# Mutations in a nanobody designed against HPr

The target is the phosphocarrier protein HPr from Bacillota.

Target sequence: MIEKTVKIENELGLHARPAALFVRECSKYKSEIYLKKNDFQINAKSIMGIMAMGISEGDEVEIIVDGPDEERAMSEIVKVLEEL

Starting nanobody, numbered sequentially: QVQLQESGGGLVQPGGSLRLSCAASGRITSNYAMSWFRQAPGKEREFVAVALAGGGRTFYADSVQGRFTVSRDDAKNTVYLQMNSLKPEDTAVYYCAIFNILKASGEYEYWGQGTQVTVSS

In silico complex, binder last:
């Protein structure tokens, strides 16, 4: 299991199209992937959960990845968040 | 199977208030979040607010923060949306949705049929 805190730099945050792109990337991996903001944790493979988390530009979120491909998954999903 | 029934929509003047209700029938476990989305004509459905189970946290879209309040009554399996200081841009069909926060998309998600909110002079 690996954990990393990232700051959301995209001016649209994780809403609508950015959220869909992020969920699609997360869904490629066998690992369980969760996002945590404050005390709220959701499955990062859930489009409903990501949209409901209400992530805006400048928010800090914790990424939690646990599974057989966790290193690659963490690396690639952080990269996706930077490219949104 | 869970079914959702929204109510409380209507026509209101700018600056007015409305309270939406959404009652769920069927079994709901503690892992379900109850939420509100809305869709204006010609636009995509957008998130409004969510209430987590167990006396949990609430989260709001930036556009409604400070004006809308989501709450839930777990004994009645009901979520509410108190909408204050309404603006014409809040005009939309409002949908209730529940989903399991521990599951991937496409499973354990339920949607209501929607209730119209119109904010107009």
């Amino acid at each position: 299991m690996i954990e990393k805190t990232v700051k959301i730099e995209n001016e649209l945050g994780l809403h609508a199209r950015p959220a869909a792109l992020f969920v699609r990337e997360c869904s490629k991996y066998k690992s369980e992937i969760y996002l945590k903001k404050n005390d709220f944790q959701i499955n990062a493979k859930s489009i409903m959960g990501i949209m409901a988390m209400g992530i805006s530009e400048g928010d800090e979120v914790e990424i939690i990845v646990d599974g057989p491909d966790e290193e690659r998954a963490m690396s690639e999903i952080v990269k996706v968040l930077e490219e949104l | 199977q869970v079914q959702l029934q929204e109510s409380g929509g209507g026509l209101v003047q700018p600056g007015g208030s409305l309270r939406l209700s959404c009652a769920a029938s069927g079994r709901i476990t503690s892992n379900y979040a109850m939420s509100w989305f809305r869709q204006a004509p010609g636009k995509e459905r957008e998130f409004v607010a969510v209430a987590l189970a167990g006396g949990g946290r609430t989260f709001y879209a930036d556009s409604v923060q400070g004006r809308f309040t989501v709450s839930r009554d777990d004994a009645k399996n009901t979520v509410y949306l108190q909408m204050n200081s309404l603006k014409p841009e809040d005009t939309a069909v409002y949908y209730c949705a529940i989903f399991n926060i521990l599951k991937a998309s496409g499973e354990y998600e339920y949607w209501g049929q929607g209730t119209q909110v119109t904010v107009s002079s």

Every structure and every effect on binding described here is computed, and none is measured.

## Phe50, Thr52, Val104 and Tyr109

The first design gives the nanobody phenylalanine in place of Val50, threonine in place of Leu52, valine in place of Ala104 and tyrosine in place of Glu109. Predicted binding is reduced, so the starting nanobody remains the incumbent, the best design so far. Neither molecule is placed reliably on HPr, leaving no contacts to interpret.

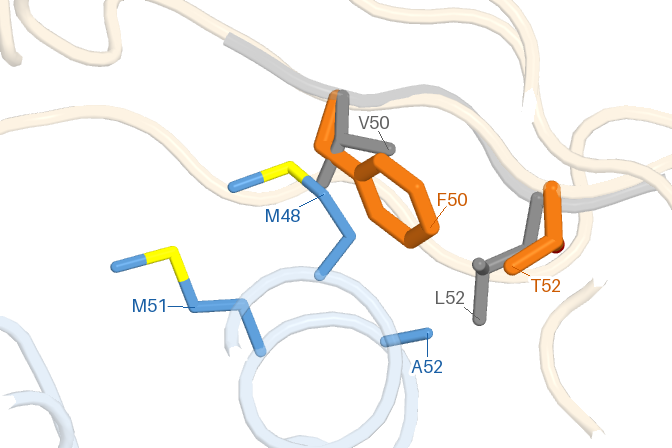
Nanobody Phe50 and Thr52 are shown with HPr Met48, Met51 and Ala52, the old binder overlaid on the new pose (old side chains gray, new orange, target residues blue). Throughout, dashed lines are the polar contacts of just the one model drawn; the text goes by what most predictions agree on, which may be fewer bonds.

## Proline in place of Val50

Proline in place of Val50, in CDR2, makes a poorer predicted binder. Proline may strain the backbone, but the binding geometry is too uncertain to tell.

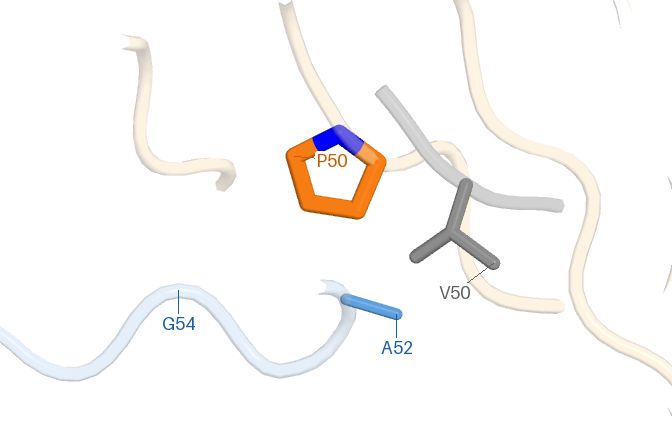
Proline in place of Val50 appears with HPr Ala52 and Gly54.

## Valine in place of Ile101

With valine in place of Ile101, in CDR3, predicted binding is essentially unchanged. Shortening the side chain by one carbon leaves the placement unresolved, and the incumbent stays.

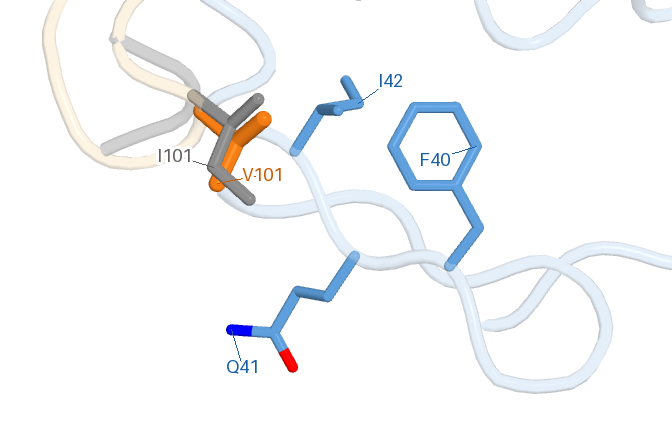
Valine in place of Ile101 appears with HPr Phe40, Gln41 and Ile42.

## Leucine in place of Ser105

The design with leucine in place of Ser105 is less likely to bind, by the model. CDR3 trades a hydroxyl for hydrophobic bulk, though no dependable contacts explain the decline.

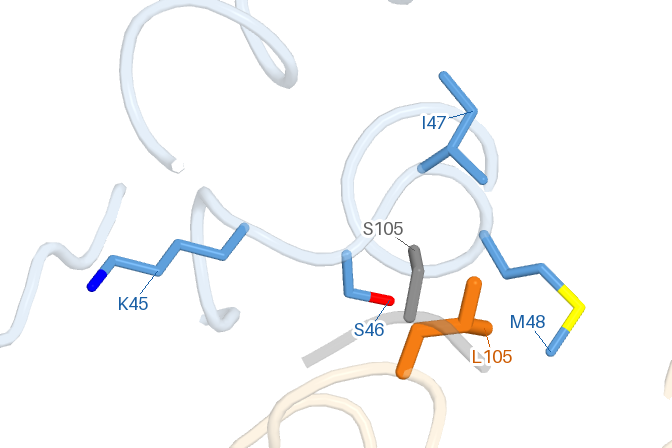
Leucine in place of Ser105 appears with HPr Lys45 through Met48.

## Val101, Gly103, Asp108 and Tyr109

CDR3 receives valine in place of Ile101, glycine in place of Lys103, aspartate in place of Tyr108 and tyrosine in place of Glu109. The result is expected to be a weaker binder. The complex remains ill defined, and no single mutation can be blamed.

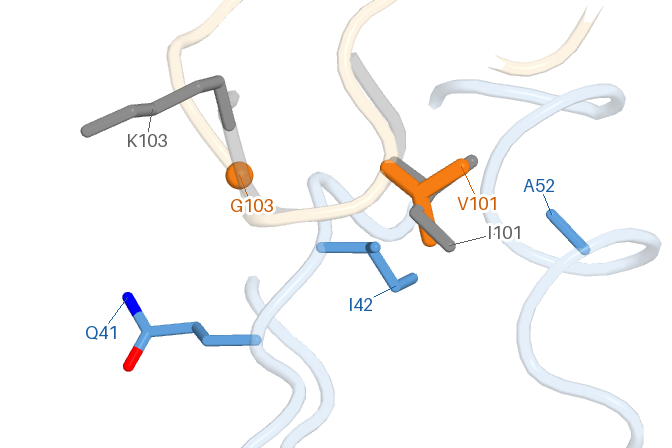
Nanobody Val101 and Gly103 are shown with HPr Gln41, Ile42 and Ala52, the old binder overlaid on the new pose.

## Met52, Thr59 and Val101

With methionine in place of Leu52, threonine in place of Phe59 and valine in place of Ile101, the modelled interface improves, and this design becomes the incumbent.

A well-defined complex now emerges. In CDR2, Met52 rests against HPr Phe40, and Thr59 hydrogen-bonds to the backbone of HPr Ala52, a bond that a phenylalanine side chain cannot offer. Val101 lies against HPr Ile42 and pairs its backbone with that of HPr Asn43. Because Val101 alone made little difference, the CDR2 mutations probably contribute, although neither is isolated.

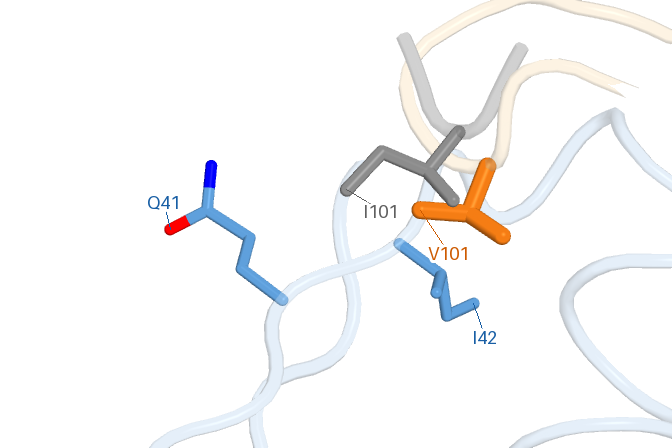
Valine in place of Ile101 appears with HPr Gln41 and Ile42.

## Alanine in place of Met52

Alanine in place of Met52 yields a much poorer predicted binder. The long, flexible side chain that met HPr Phe40 shrinks to a methyl group, and the nanobody loses its defined placement. This incumbent seems to depend on hydrophobic cover for that ring.

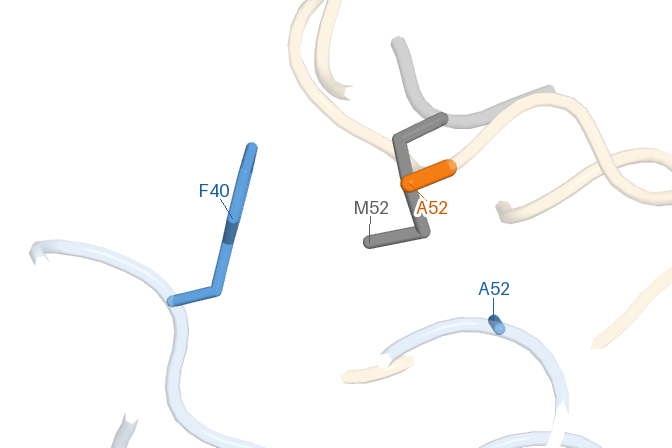
Alanine in place of Met52, overlaid on the earlier pose, appears with HPr Phe40 and Ala52.

## Serine in place of Ala104

Serine in place of Ala104 reduces predicted binding. The CDR3 alanine sits against HPr Lys45, whereas the mutant cannot be placed with confidence. A hydroxyl may suit the hydrocarbon stem of lysine less well.

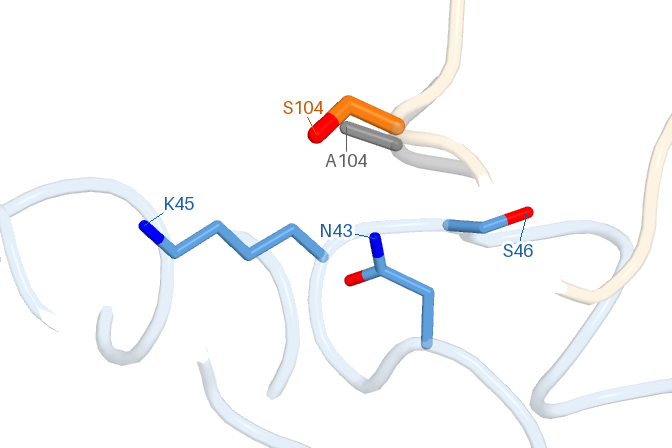
Serine in place of Ala104 appears with HPr Asn43, Lys45 and Ser46.

## Ser52, Phe59, Ala102 and Val104

This design has serine in place of Met52, phenylalanine in place of Thr59, alanine in place of Leu102 and valine in place of Ala104. It is far less likely to bind, by the model. In the incumbent these positions meet HPr Phe40, Ala52, Asn43 and Lys45, respectively, and no clear arrangement survives their mutation. Losing methionine could suffice, given the result with alanine at that position.

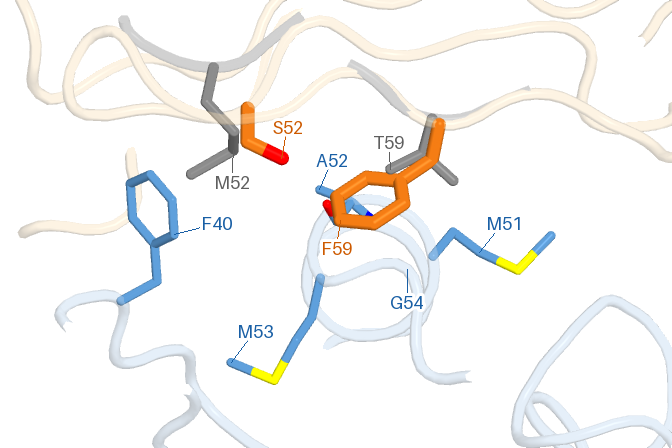
Nanobody Ser52 and Phe59, overlaid on the earlier pose, appear with HPr Phe40 and Met51 through Gly54.

## Asn32, Phe50, Ala52 and Ser56

The next design has asparagine in place of Tyr32, phenylalanine in place of Val50, alanine in place of Met52 and serine in place of Gly56. It is a better predicted binder, and all four mutations carry forward.

Val50 touched only HPr Ala52, but the larger Phe50 also reaches HPr Phe40, which the nanobody's Ala52 still contacts. The new ring plausibly takes over methionine's role, which would explain why alanine is now tolerated. Nanobody Arg57 also loses a close approach to the similarly charged HPr Lys37. Positions 32 and 56 make no persistent target contact before or after, and credit cannot be assigned to any one mutation.

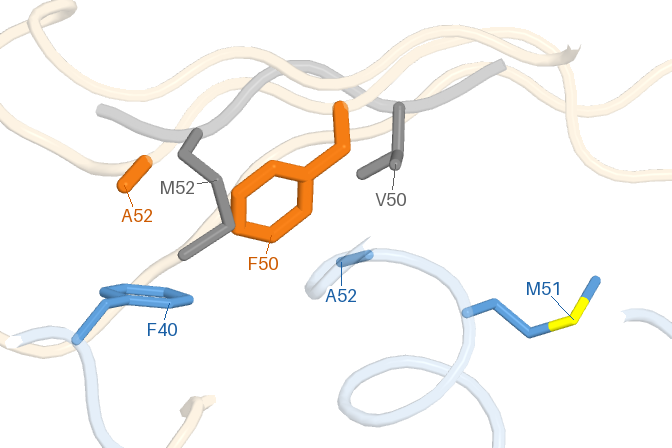
Nanobody Phe50 and Ala52 appear with HPr Phe40, Met51 and Ala52.

## Glycine in place of Ala33

With glycine in place of Ala33, in CDR1, predicted binding is improved, giving a new incumbent. Neither residue engages HPr consistently, so contacts do not explain the gain.

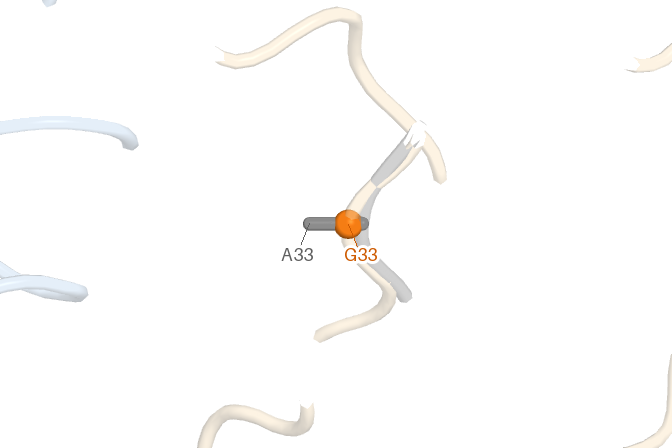
Glycine in place of Ala33 is shown, with no HPr residue near enough to draw.

## Asn57, Lys102 and Phe105

With asparagine in place of Arg57, lysine in place of Leu102 and phenylalanine in place of Ser105, the modelled interface deteriorates sharply.

Asn57 still meets HPr Phe40 but lacks arginine's hydrogen bond to the backbone of HPr Asn38. Lys102 keeps the backbone bond to HPr Asn43 but loses leucine's packing against HPr Gln41. Ser105 paired its backbone with that of HPr Lys45 and also bonded to the backbone of HPr Lys45 and Ile47; Phe105 merely grazes HPr Lys45 and Ser46. A bulky ring seems ill suited to this polar site, although all three losses may matter.

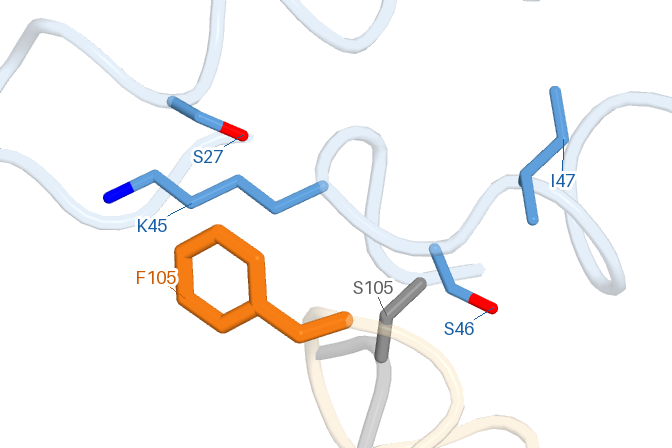
Phenylalanine in place of Ser105 appears with HPr Ser27, Lys45, Ser46 and Ile47.

## Tyr50, Thr52 and Arg105

The design with tyrosine in place of Phe50, threonine in place of Ala52 and arginine in place of Ser105 is expected to be a much weaker binder. Its position on HPr is uncertain. Polar groups may disturb the packing around HPr Phe40, and arginine is probably too long to reproduce serine's hydrogen bonds.

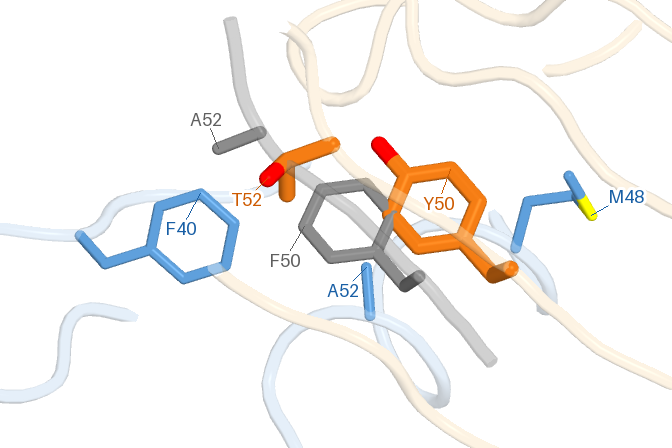
Nanobody Tyr50 and Thr52 appear with HPr Phe40, Met48 and Ala52.

## Trp50, Met99 and Val105

Tryptophan in place of Phe50, methionine in place of Phe99 and valine in place of Ser105 greatly reduce predicted binding. No reliable complex remains. Tryptophan may crowd its site, methionine lacks the flat ring that covered HPr Met48 and Gly49, and valine has no hydroxyl, but these effects cannot be separated.

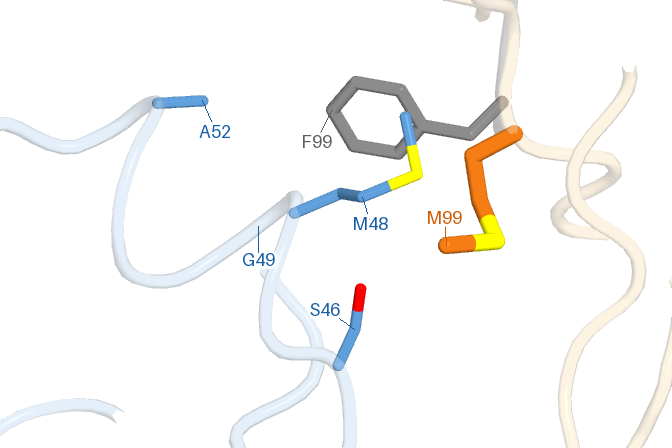
Methionine in place of Phe99, overlaid on the earlier pose, appears with HPr Ser46, Met48, Gly49 and Ala52.

## Proline in place of Phe50

Proline in place of Phe50 makes a far poorer predicted binder. The ring spanning HPr Phe40 and Ala52 is gone, along with any settled orientation. Lost packing and backbone distortion are both plausible causes.

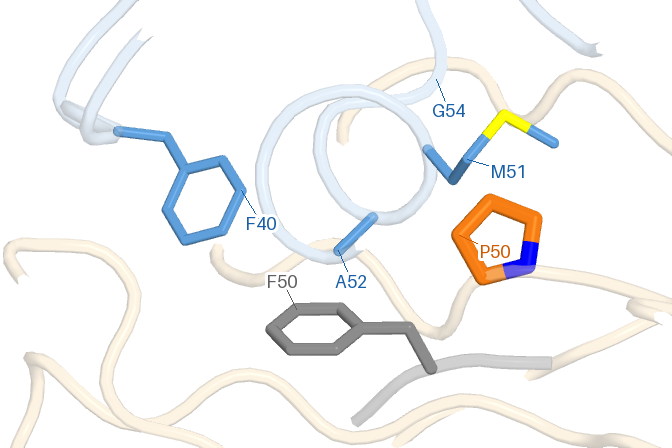
Proline in place of Phe50 appears with HPr Phe40, Met51, Ala52 and Gly54.

## Aspartate in place of Phe99

With aspartate in place of Phe99, the nanobody is much less likely to bind, by the model. Its placement becomes unclear, probably because the nonpolar surface of HPr Met48 and Gly49 loses its aromatic cover and cannot compensate for burying a charge.

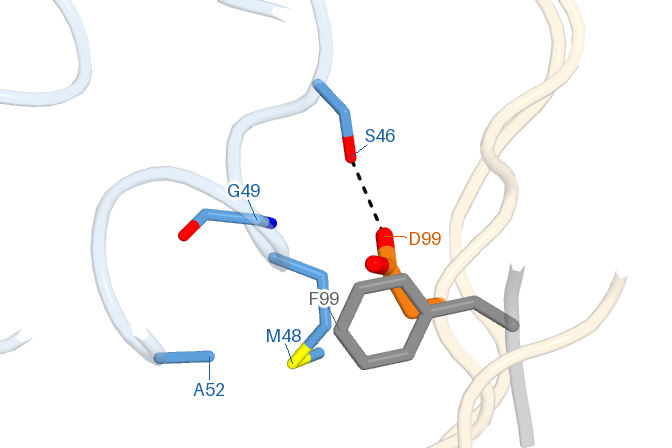
Aspartate in place of Phe99 appears with HPr Ser46, Met48, Gly49 and Ala52.

## Aspartate in place of Asn100

The design with aspartate in place of Asn100 is expected to be a stronger binder and becomes the incumbent. The mutation adds negative charge to CDR3 with little change in shape. Neither residue holds a lasting contact with HPr, so the gain is unexplained.

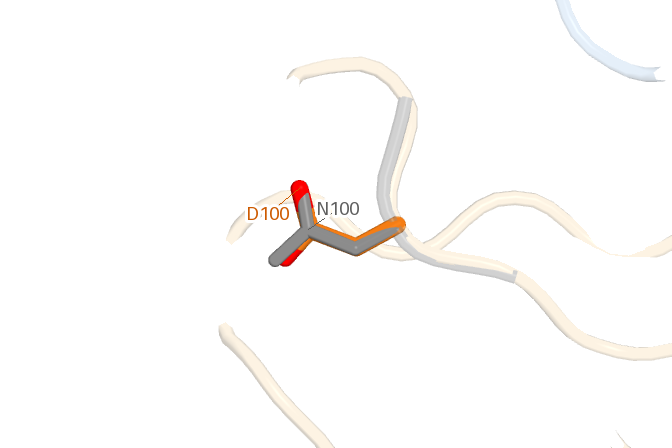
Aspartate in place of Asn100 is shown, with no HPr residue near enough to draw.

## The resulting design and what HPr favors

The best design overall is: QVQLQESGGGLVQPGGSLRLSCAASGRITSNNGMSWFRQAPGKEREFVAFAAAGGSRTTYADSVQGRFTVSRDDAKNTVYLQMNSLKPEDTAVYYCAIFDVLKASGEYEYWGQGTQVTVSS

It carries Asn32, Gly33, Phe50, Ala52, Ser56, Thr59, Asp100 and Val101. It is a far better predicted binder than the starting nanobody, with a confidently modelled interface.

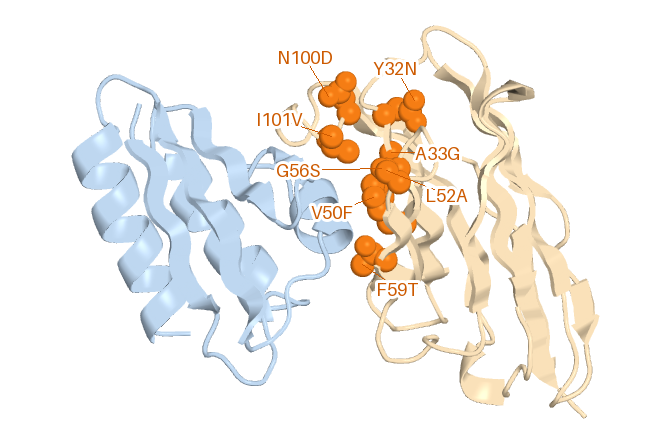
The final complex shows HPr in pale blue and the nanobody in pale orange, with side chains that differ from the start as orange spheres.

The predictions favor aromatic cover for HPr's nonpolar surface. Nanobody Phe50 spans HPr Phe40, on a strand, and HPr Ala52, in a helix, while Phe99 covers the helical HPr Met48 and Gly49. Framework residues Phe37, Phe47 and Trp111, never varied here, together add packing against HPr Met48 and Met51.

They also favor hydrogen bonds around that patch. Small hydroxyl side chains at nanobody positions 59 and 105 engage the target backbone, and the aliphatic Val101 and Leu102 bond through their own backbones to HPr Asn43. Nanobody Arg57 reaches the backbone of HPr Asn38, although it again lies near the like charge of HPr Lys37. Alanine is preferred to serine at position 104, and Gly33 and Asp100 help without steady target contacts.

The predictions argue against proline at nanobody position 50, aspartate at 99, bulky replacements for Ser105, and a small residue at 52 unless another side chain covers HPr Phe40.